The target was the bacterial molybdopterin synthase sulfur carrier subunit.

Target sequence: MNIQVLYFAKLREKLGVSAETLDLPDGAAMVAMLLDVLRARGGVWTEALAAGGSFRVAVNQELAEMTMPLEDGDEVAIFPPVTGG

Starting minibinder sequence: SILYYLNLGLSLKVIMEIMNFARKNLADYLKEDNKKASDLTQEDWDDLMEDGRFYARIYVKQAGGDEKQIQVGIQLYKEELEKNIEAYKKAEQ

Predicted starting complex, target first:
């Protein structure tokens, strides 16, 4: 499945990319799986997206949990919270 | 003013969240790239505005607001961003 991933605020600046299309296996993909794929890139991706790290996720402009299922064509935004946490 | 945006239907909580985000996001943006406000480009402005459109939508929707209130929230963000940019420019002189 193809997922549109968007990065905002200082996360965009740290990662050096504002948007990308990511191809995930069809079926029971979740937000957590998407994050694992991104973290596997290493370096700043592993650090900025570390489990329990300071970021939030929205799917199709609705705040999402790690277990929220993904579908083909979904838009996933990754962004820091307002209060650097 | 805060009263103006209250009269347009934003809650105080949403107004404060958007204003705080506008201030913090600009500060982080300038620091991360080691930039002065006087050196901001159209691309920098577009980045900051895209952030504001996204975050204002999240804050307003979380508070149960509709599309009209989302647009009011974006207007508030833009106003605060412009004001904060001007404040930085004055401090840089």
């Amino acid at each position: 499945m193809n997922i549109q991933v968007l990065y905002f605020a200082k996360l965009r600046e740290k990662l050096g990319v504002s948007a990308e299309t990511l191809d995930l296996p069809d079926g029971a993909a979740m937000v957590a799986m998407l994050l694992d794929v991104l973290r596997a890139r290493g370096g700043v991706w592993t650090e900025a997206l570390a489990a329990g790290g300071s970021f939030r996720v929205a799917v199709n402009q609705e705040l999402a949990e790690m277990t929220m299922p993904l579908e083909d064509g979904d838009e996933v935004a990754i962004f820091p919270p307002v209060t650097g946490g | 003013s805060i009263l103006y945006y209250l009269n347009l239907g934003l809650s105080l909580k949403v107004i404060m969240e958007i204003m705080n985000f506008a201030r913090k996001n600009l500060a982080d943006y300038l620091k991360e790239d080691n930039k002065k406000a006087s050196d901001l480009t159209q691309e920098d402005w577009d980045d900051l505005m895209e952030d504001g459109r996204f975050y204002a939508r999240i804050y307003v929707k979380q508070a149960g607001g509709d599309e009209k209130q989302i647009q009011v929230g974006i207007q508030l963000y833009k106003e605060e961003l412009e004001k904060n940019i001007e404040a930085y420019k004055k401090a840089e002189q």

Nothing was measured at the bench; all structures and all effects on binding were computed.

The first variant combined F21Y and F54V, and its predicted binding showed a large loss relative to the reference, the best design so far and at this point the starting one. In the reference, Phe21 on the binder's second helix lay against target Val82, while Phe54 on the third helix rested on target Phe8, Ala77 and Phe79. The variant could not be placed reliably on the target. Disturbed nonpolar packing was a plausible cause, but the share of each swap could not be separated.

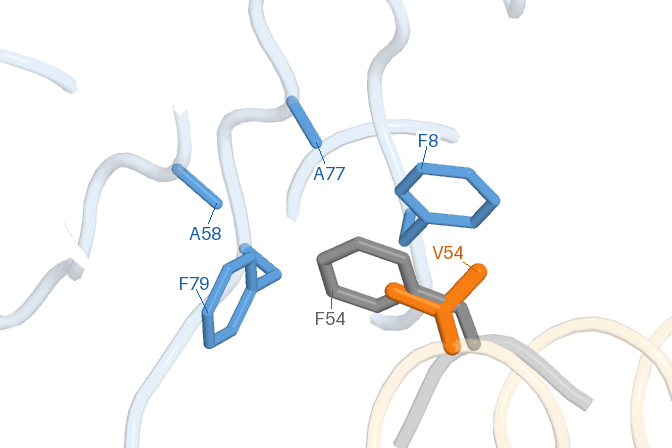
F54V, with the old side chain in gray, the new one in orange, and target Phe8, Ala58, Ala77 and Phe79 in blue. These views use one predicted model apiece and draw its polar contacts as dashes; the text goes by what most predictions agree on, which may be fewer bonds.

Modelling placed E17Q about level with the reference, and the swap was not kept. Neither glutamate nor glutamine at this second-helix position made a lasting contact with the target, which probably explained why the charge mattered little. Elsewhere, binder Lys61 gained a hydrogen bond to the backbone of target Gln61, without evident benefit.

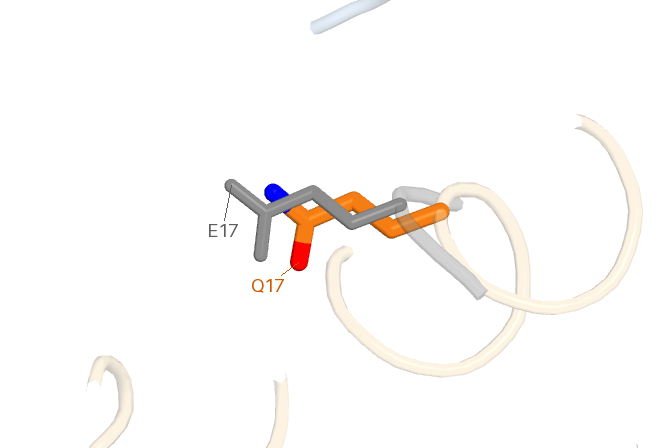
E17Q, with no target residue near enough to be drawn.

With Q62F, the binder was expected to bind about equally well, so the reference stood. Gln62, on the third helix, leaned on target Leu63, and the phenylalanine did the same. An aromatic ring is a reasonable partner for leucine, but here it found no additional partner and apparently offered little more than the glutamine had.

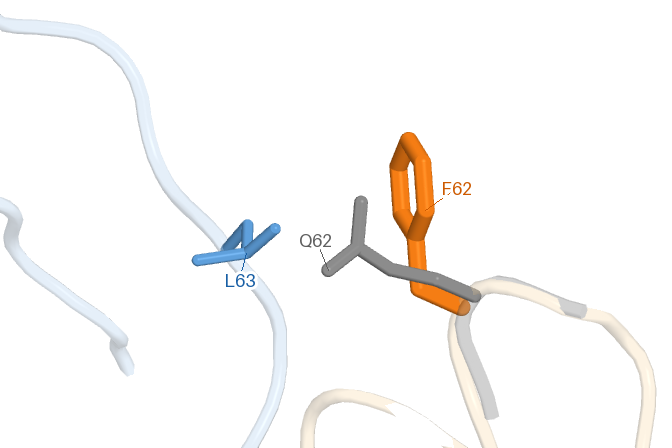
Q62F beside target Leu63.

The variant carrying K24L and D51Y was predicted to be about as good a binder as the reference, and was set aside. On the second helix, Leu24 settled against target Gly84, which the lysine had only grazed. On the third, Asp51 had touched target Ala9, hydrogen-bonded to its backbone and formed a salt bridge with target Arg12; Tyr51 instead packed against target Phe8, Ala9 and Phe79. The binder also shifted, bringing its Glu32 to target Lys10 and its Glu50 to target Phe8, while its Tyr29 and Asp47 drew away from target Glu13 and Arg12. New packing may have offset the lost polar bonds.

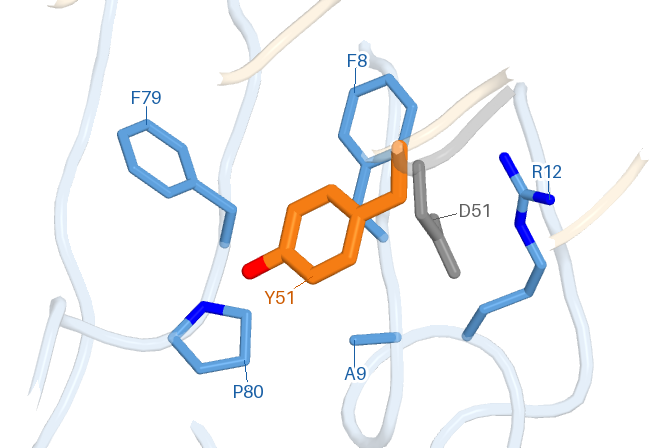
D51Y among target Phe8, Ala9, Arg12, Phe79 and Pro80.

The I58A variant was expected to bind far less avidly than the reference. Ile58, on the third helix, had packed against target Leu63, and with alanine there no dependable binding arrangement emerged. A lone methyl group was probably too small to maintain this hydrophobic contact.

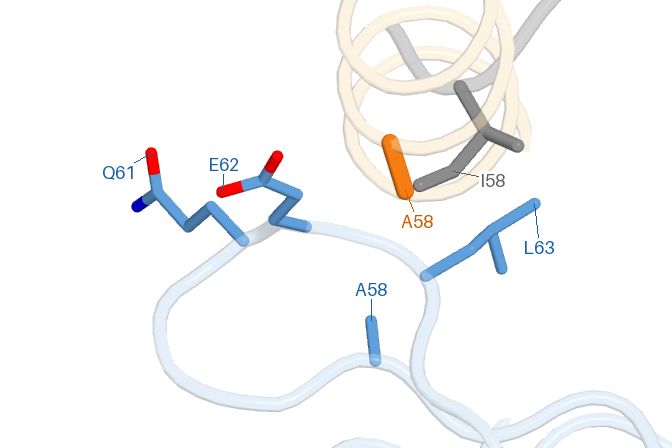
I58A near target Ala58, Gln61, Glu62 and Leu63.

For N25E, the computed result was a loss of binding relative to the reference. Asn25, on the second helix, had only brushed target Ala9. The glutamate packed against that residue and formed a salt bridge with target Arg12, while binder Glu50 reached target Phe8. These added contacts did not explain the loss, although a charge drawn out of water can cost more than its salt bridge repays.

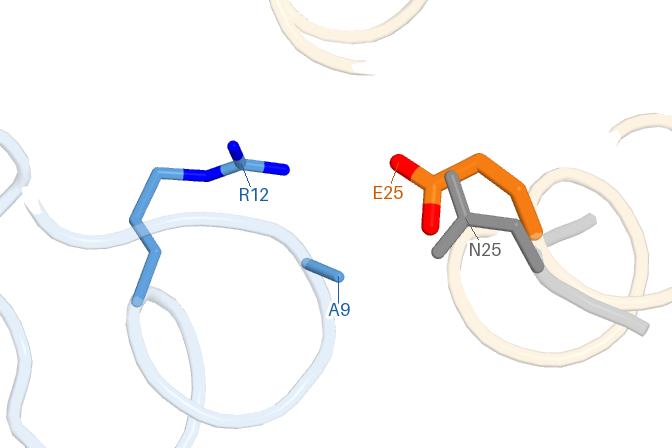
N25E with target Ala9 and Arg12.

The calculation put the pair N25Y and Y55Q far below the reference. Whereas binder Asn25 had scarcely met the target, Tyr55 on the third helix had lain against target Phe79 and Val82 and hydrogen-bonded to the backbone of target Pro80. No trustworthy complex was obtained for the variant. Crowding at position 25, a polar amide facing nonpolar surface at position 55, or both could have been responsible.

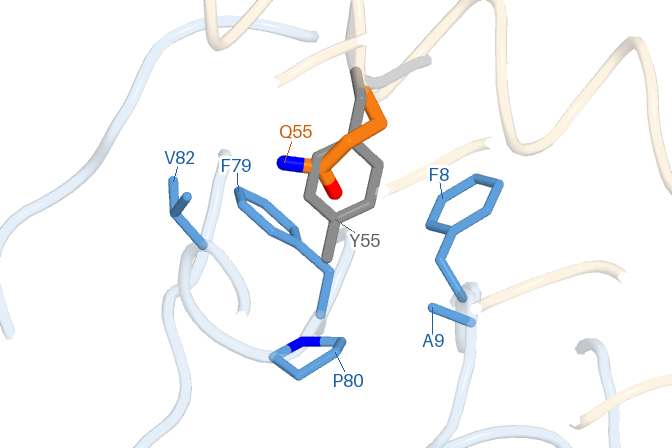
Y55Q near target Phe8, Ala9, Phe79, Pro80 and Val82.

Once E32L was made, the binder was predicted to bind better, and this variant became the reference. Glu32, on the second helix, had rested against target Glu13, one acid beside another. Leucine kept that contact and extended it to target Lys10 and Lys14. Charged residues have hydrocarbon stems, and the leucine probably packed along these without bringing a negative charge of its own.

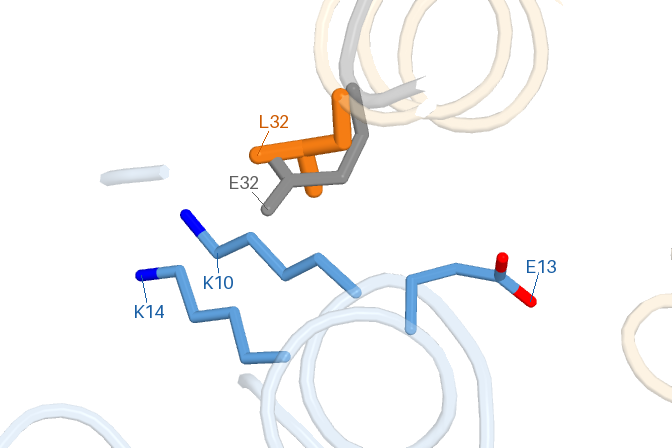
E32L against target Lys10, Glu13 and Lys14.

Made on this new background, the E17Q variant was computed to be roughly as good a binder as the reference, and was not retained. Binder position 17 again had no stable partner before or after the swap. Binder Tyr55 picked up target Ala9, while binder Leu32 lost target Lys14 and binder Ile58 lost target Gln61 and Leu63, with little net effect.

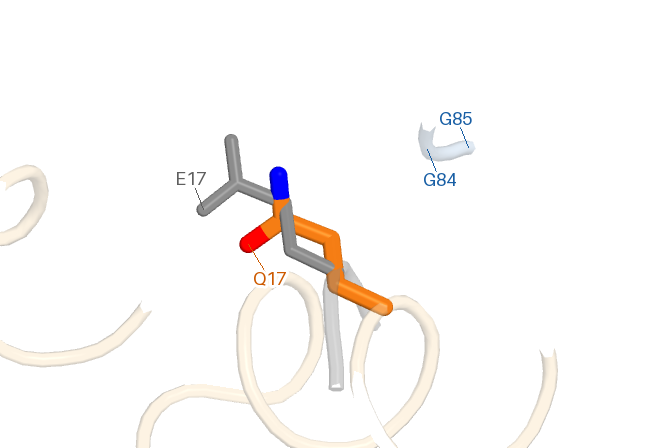
E17Q with target Gly84 and Gly85.

The variant bearing F21I and N25R was expected to hold the target far more weakly than the reference did. Binder Ile21 still met target Val82, as the phenylalanine had. Binder Arg25 packed against target Ala9 and paired with target Glu13, but also approached the positive charge of target Arg12. Despite gains elsewhere, including a salt bridge from binder Asp28 to target Lys10, binder Tyr29 and Leu32 lost packing on the target's helix. Repulsion, that lost packing or removal of the aromatic ring might each have contributed.

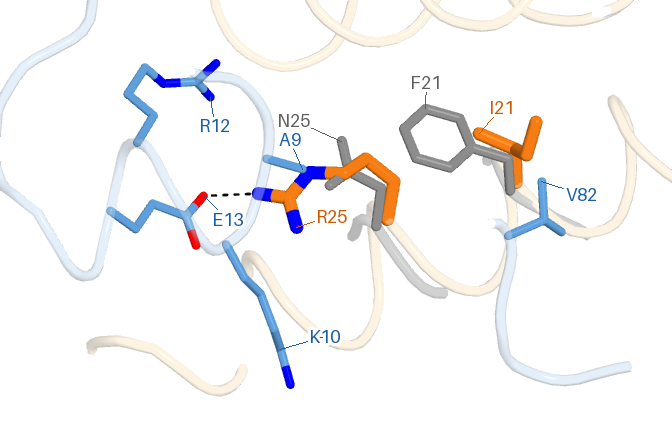
N25R and F21I with target Ala9, Lys10, Arg12, Glu13 and Val82.

When binding was modelled for F54L, the result was a loss relative to the reference. Leucine preserved the contacts with target Phe8 and Phe79 but no longer reached target Ala77, and binder Ile58 traded target Gln61 for Phe79. The patch facing binder position 54, formed by the target's strands, seemed to need the breadth of a ring as well as hydrophobic character.

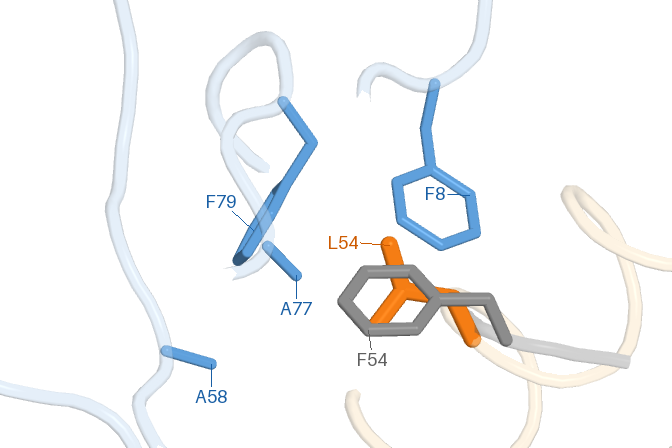
F54L facing target Phe8, Ala58, Ala77 and Phe79.

The prediction for R57A placed it about level with the reference, which stayed unchanged. Arg57, on the third helix, had rested on target Gln61, whereas alanine made no persistent contact. Among other adjustments, binder Lys61 formed a hydrogen bond to target Gln61, and binder Ile58 slipped off that residue and target Leu63. The arginine's contact appeared dispensable.

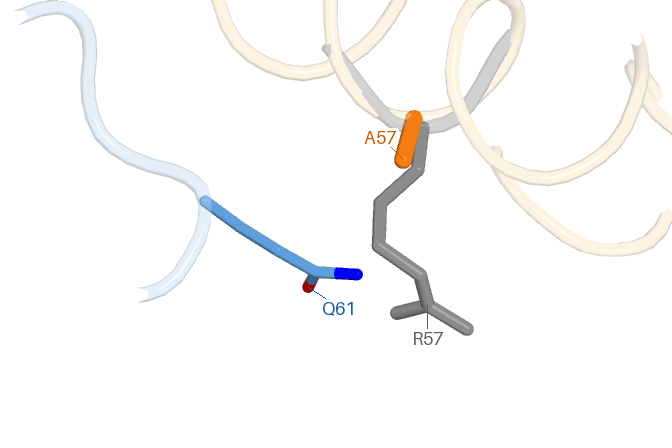
R57A beside target Gln61.

With D47L and Y59P made together on the third helix, the binder was predicted to bind worse, and the pair was dropped. Leu47 kept the aspartate's packing against target Arg12 while removing a negative charge near target Glu13. Binder Pro59 lost the tyrosine's contact with target Val82. Proline also lacks the backbone amide hydrogen that a helix uses, making it the likelier culprit, although this variant alone could not establish that.

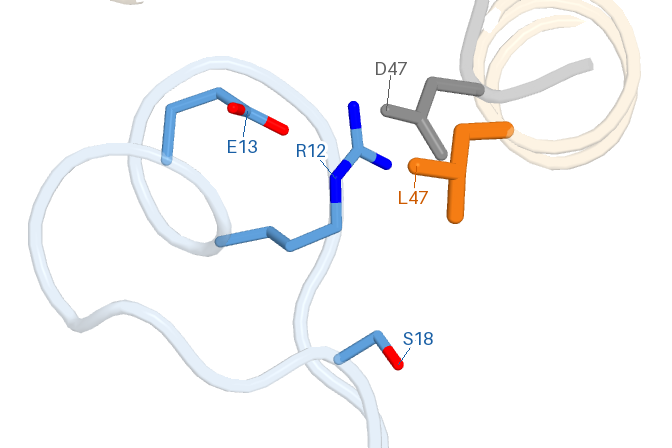
D47L near target Arg12, Glu13 and Ser18.

The L32P variant was, by computation, a worse binder than the reference. The leucine's contacts with target Lys10, Glu13 and Lys14 disappeared, and proline supplied no stable replacement. Binder Asp33 no longer sat near the like charge of target Glu13, but any relief was apparently outweighed by lost packing and perhaps by strain in the second helix.

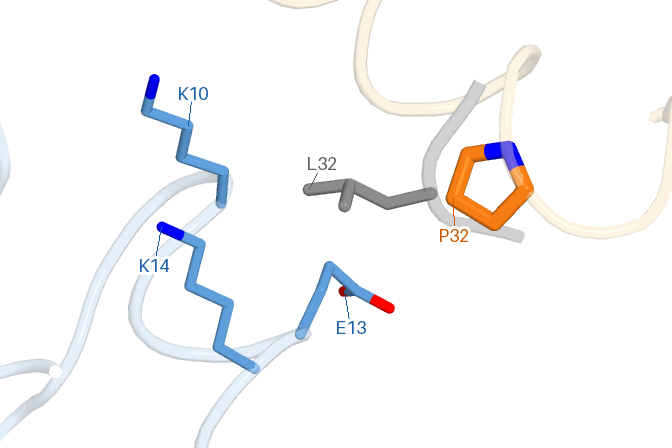
L32P with target Lys10, Glu13 and Lys14.

The variant with D47L alone was expected to bind more avidly than the reference, and it took over that role, carrying E32L with it. Like the aspartate, binder Leu47 lay against target Arg12, but it presented no negative charge to target Glu13. As at position 32, the gain plausibly came from keeping the packing while removing repulsion. The result also pointed to Y59P as the harmful member of the earlier pair.

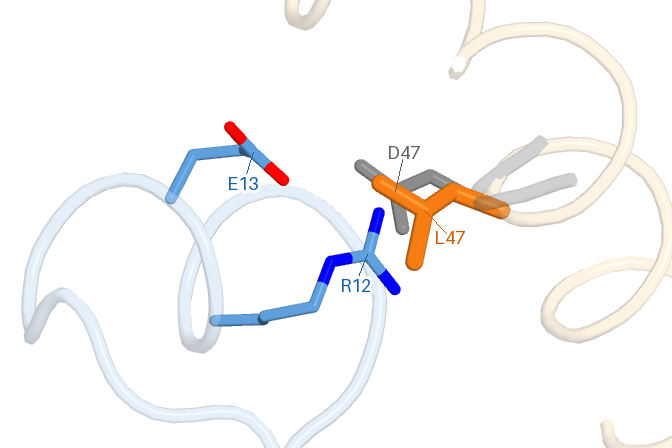
D47L beside target Arg12 and Glu13.

For F54V on its own, predicted binding showed a large loss relative to the reference. Valine touched only target Phe8, giving up target Ala77 and Phe79, and new contacts from binder Ile58 and Tyr59 to target Phe79 did not compensate. From phenylalanine through leucine to valine, coverage of the patch shrank and the penalty grew. This swap might therefore have sufficed to explain the loss seen when it was paired with F21Y.

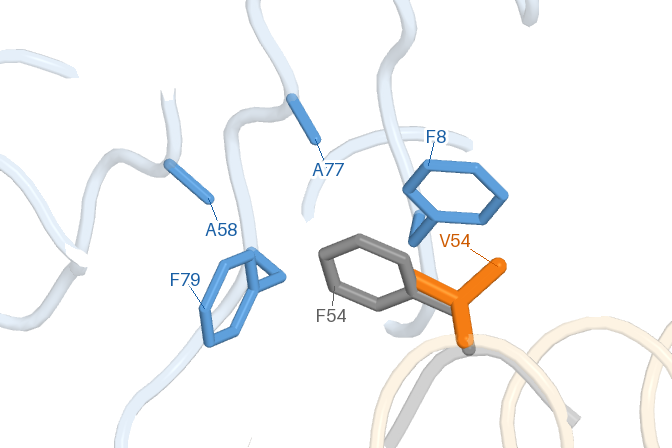
F54V facing target Phe8, Ala58, Ala77 and Phe79.

Modelling ranked R57H about even with the reference, and the arginine stayed. Histidine lay against target Gln61 just as arginine had. Together with the alanine variant, this suggested that neither length nor positive charge mattered much at binder position 57.

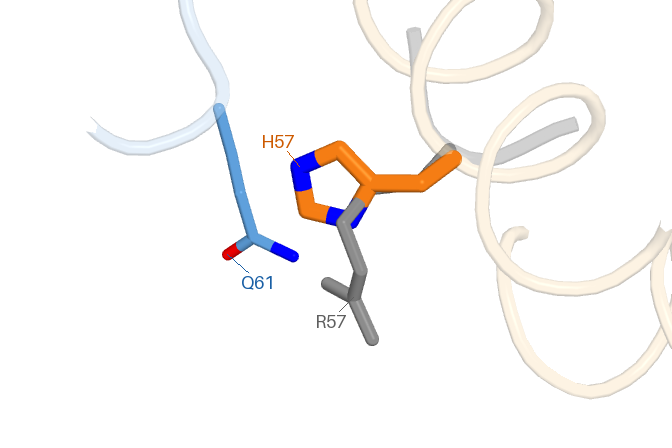
R57H beside target Gln61.

When Y55V and I58V were both made, the binder was predicted to bind better, and the variant became the reference. Binder Val55 only skimmed target Phe79 and Val82 and lacked the tyrosine's hydrogen bond to target Pro80, while binder Val58 retained target Gln61 and Leu63. Binder Asn20 gained a hydrogen bond to the backbone of target Val82, binder Tyr59 reached target Leu63, and binder Arg57 left target Gln61. The smaller side chains may have let the helices seat more favorably, but neither swap could be credited separately.

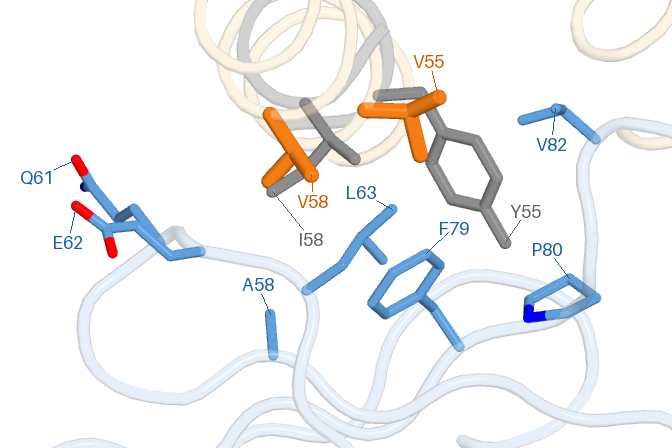
Y55V and I58V with target Gln61, Leu63, Phe79, Pro80 and Val82.

The best design overall thus carried E32L, D47L, Y55V and I58V. Its predicted binding was far better than that of the start, and its interface was modelled with confidence.

Final sequence: SILYYLNLGLSLKVIMEIMNFARKNLADYLKLDNKKASDLTQEDWDLLMEDGRFVARVYVKQAGGDEKQIQVGIQLYKEELEKNIEAYKKAEQ

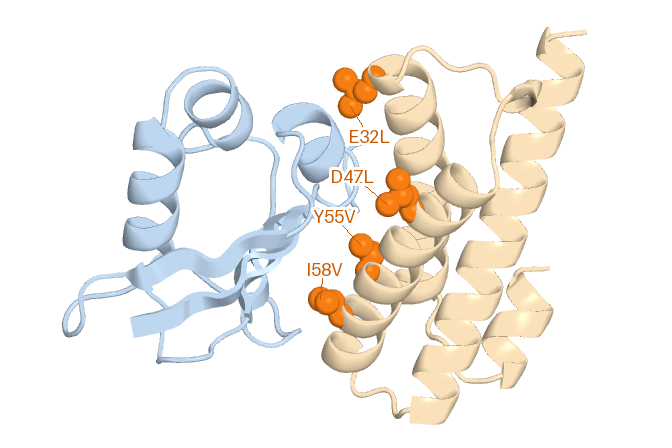
The whole final complex, with the target in pale blue, the binder in pale orange and the side chains that differ from the start as orange spheres.

Taken together, the predictions favored a binder that covered the target's nonpolar surface with side chains of suitable size. The clearest preference was for phenylalanine at binder position 54, spanning target Phe8, Ala77 and Phe79. Position 58 called for a branched hydrophobic residue against target Leu63; alanine was too little, whereas valine served well in company with valine at 55. In the final model, binder Phe21 lay on target Ala9, Pro80 and Val82, and binder Tyr59 on target Leu63 and Val82. Variants replacing either ring fared worse, though always with a second swap present. Binder Asp51 supplied polar links to target Ala9 and Arg12, but tyrosine was tolerated there alongside K24L.

Along the target's charged helix, the predictions favored leucine over an acid at binder positions 32 and 47, where it could pack on long side chains without repelling target Glu13. Binder positions 17, 57 and 62 were indifferent to the swaps tried. The changes to avoid, by these predictions, were a smaller residue at 54, alanine at 58, proline in the contacting helices, and glutamate in place of Asn25, where arginine and tyrosine were also suspect from their paired variants.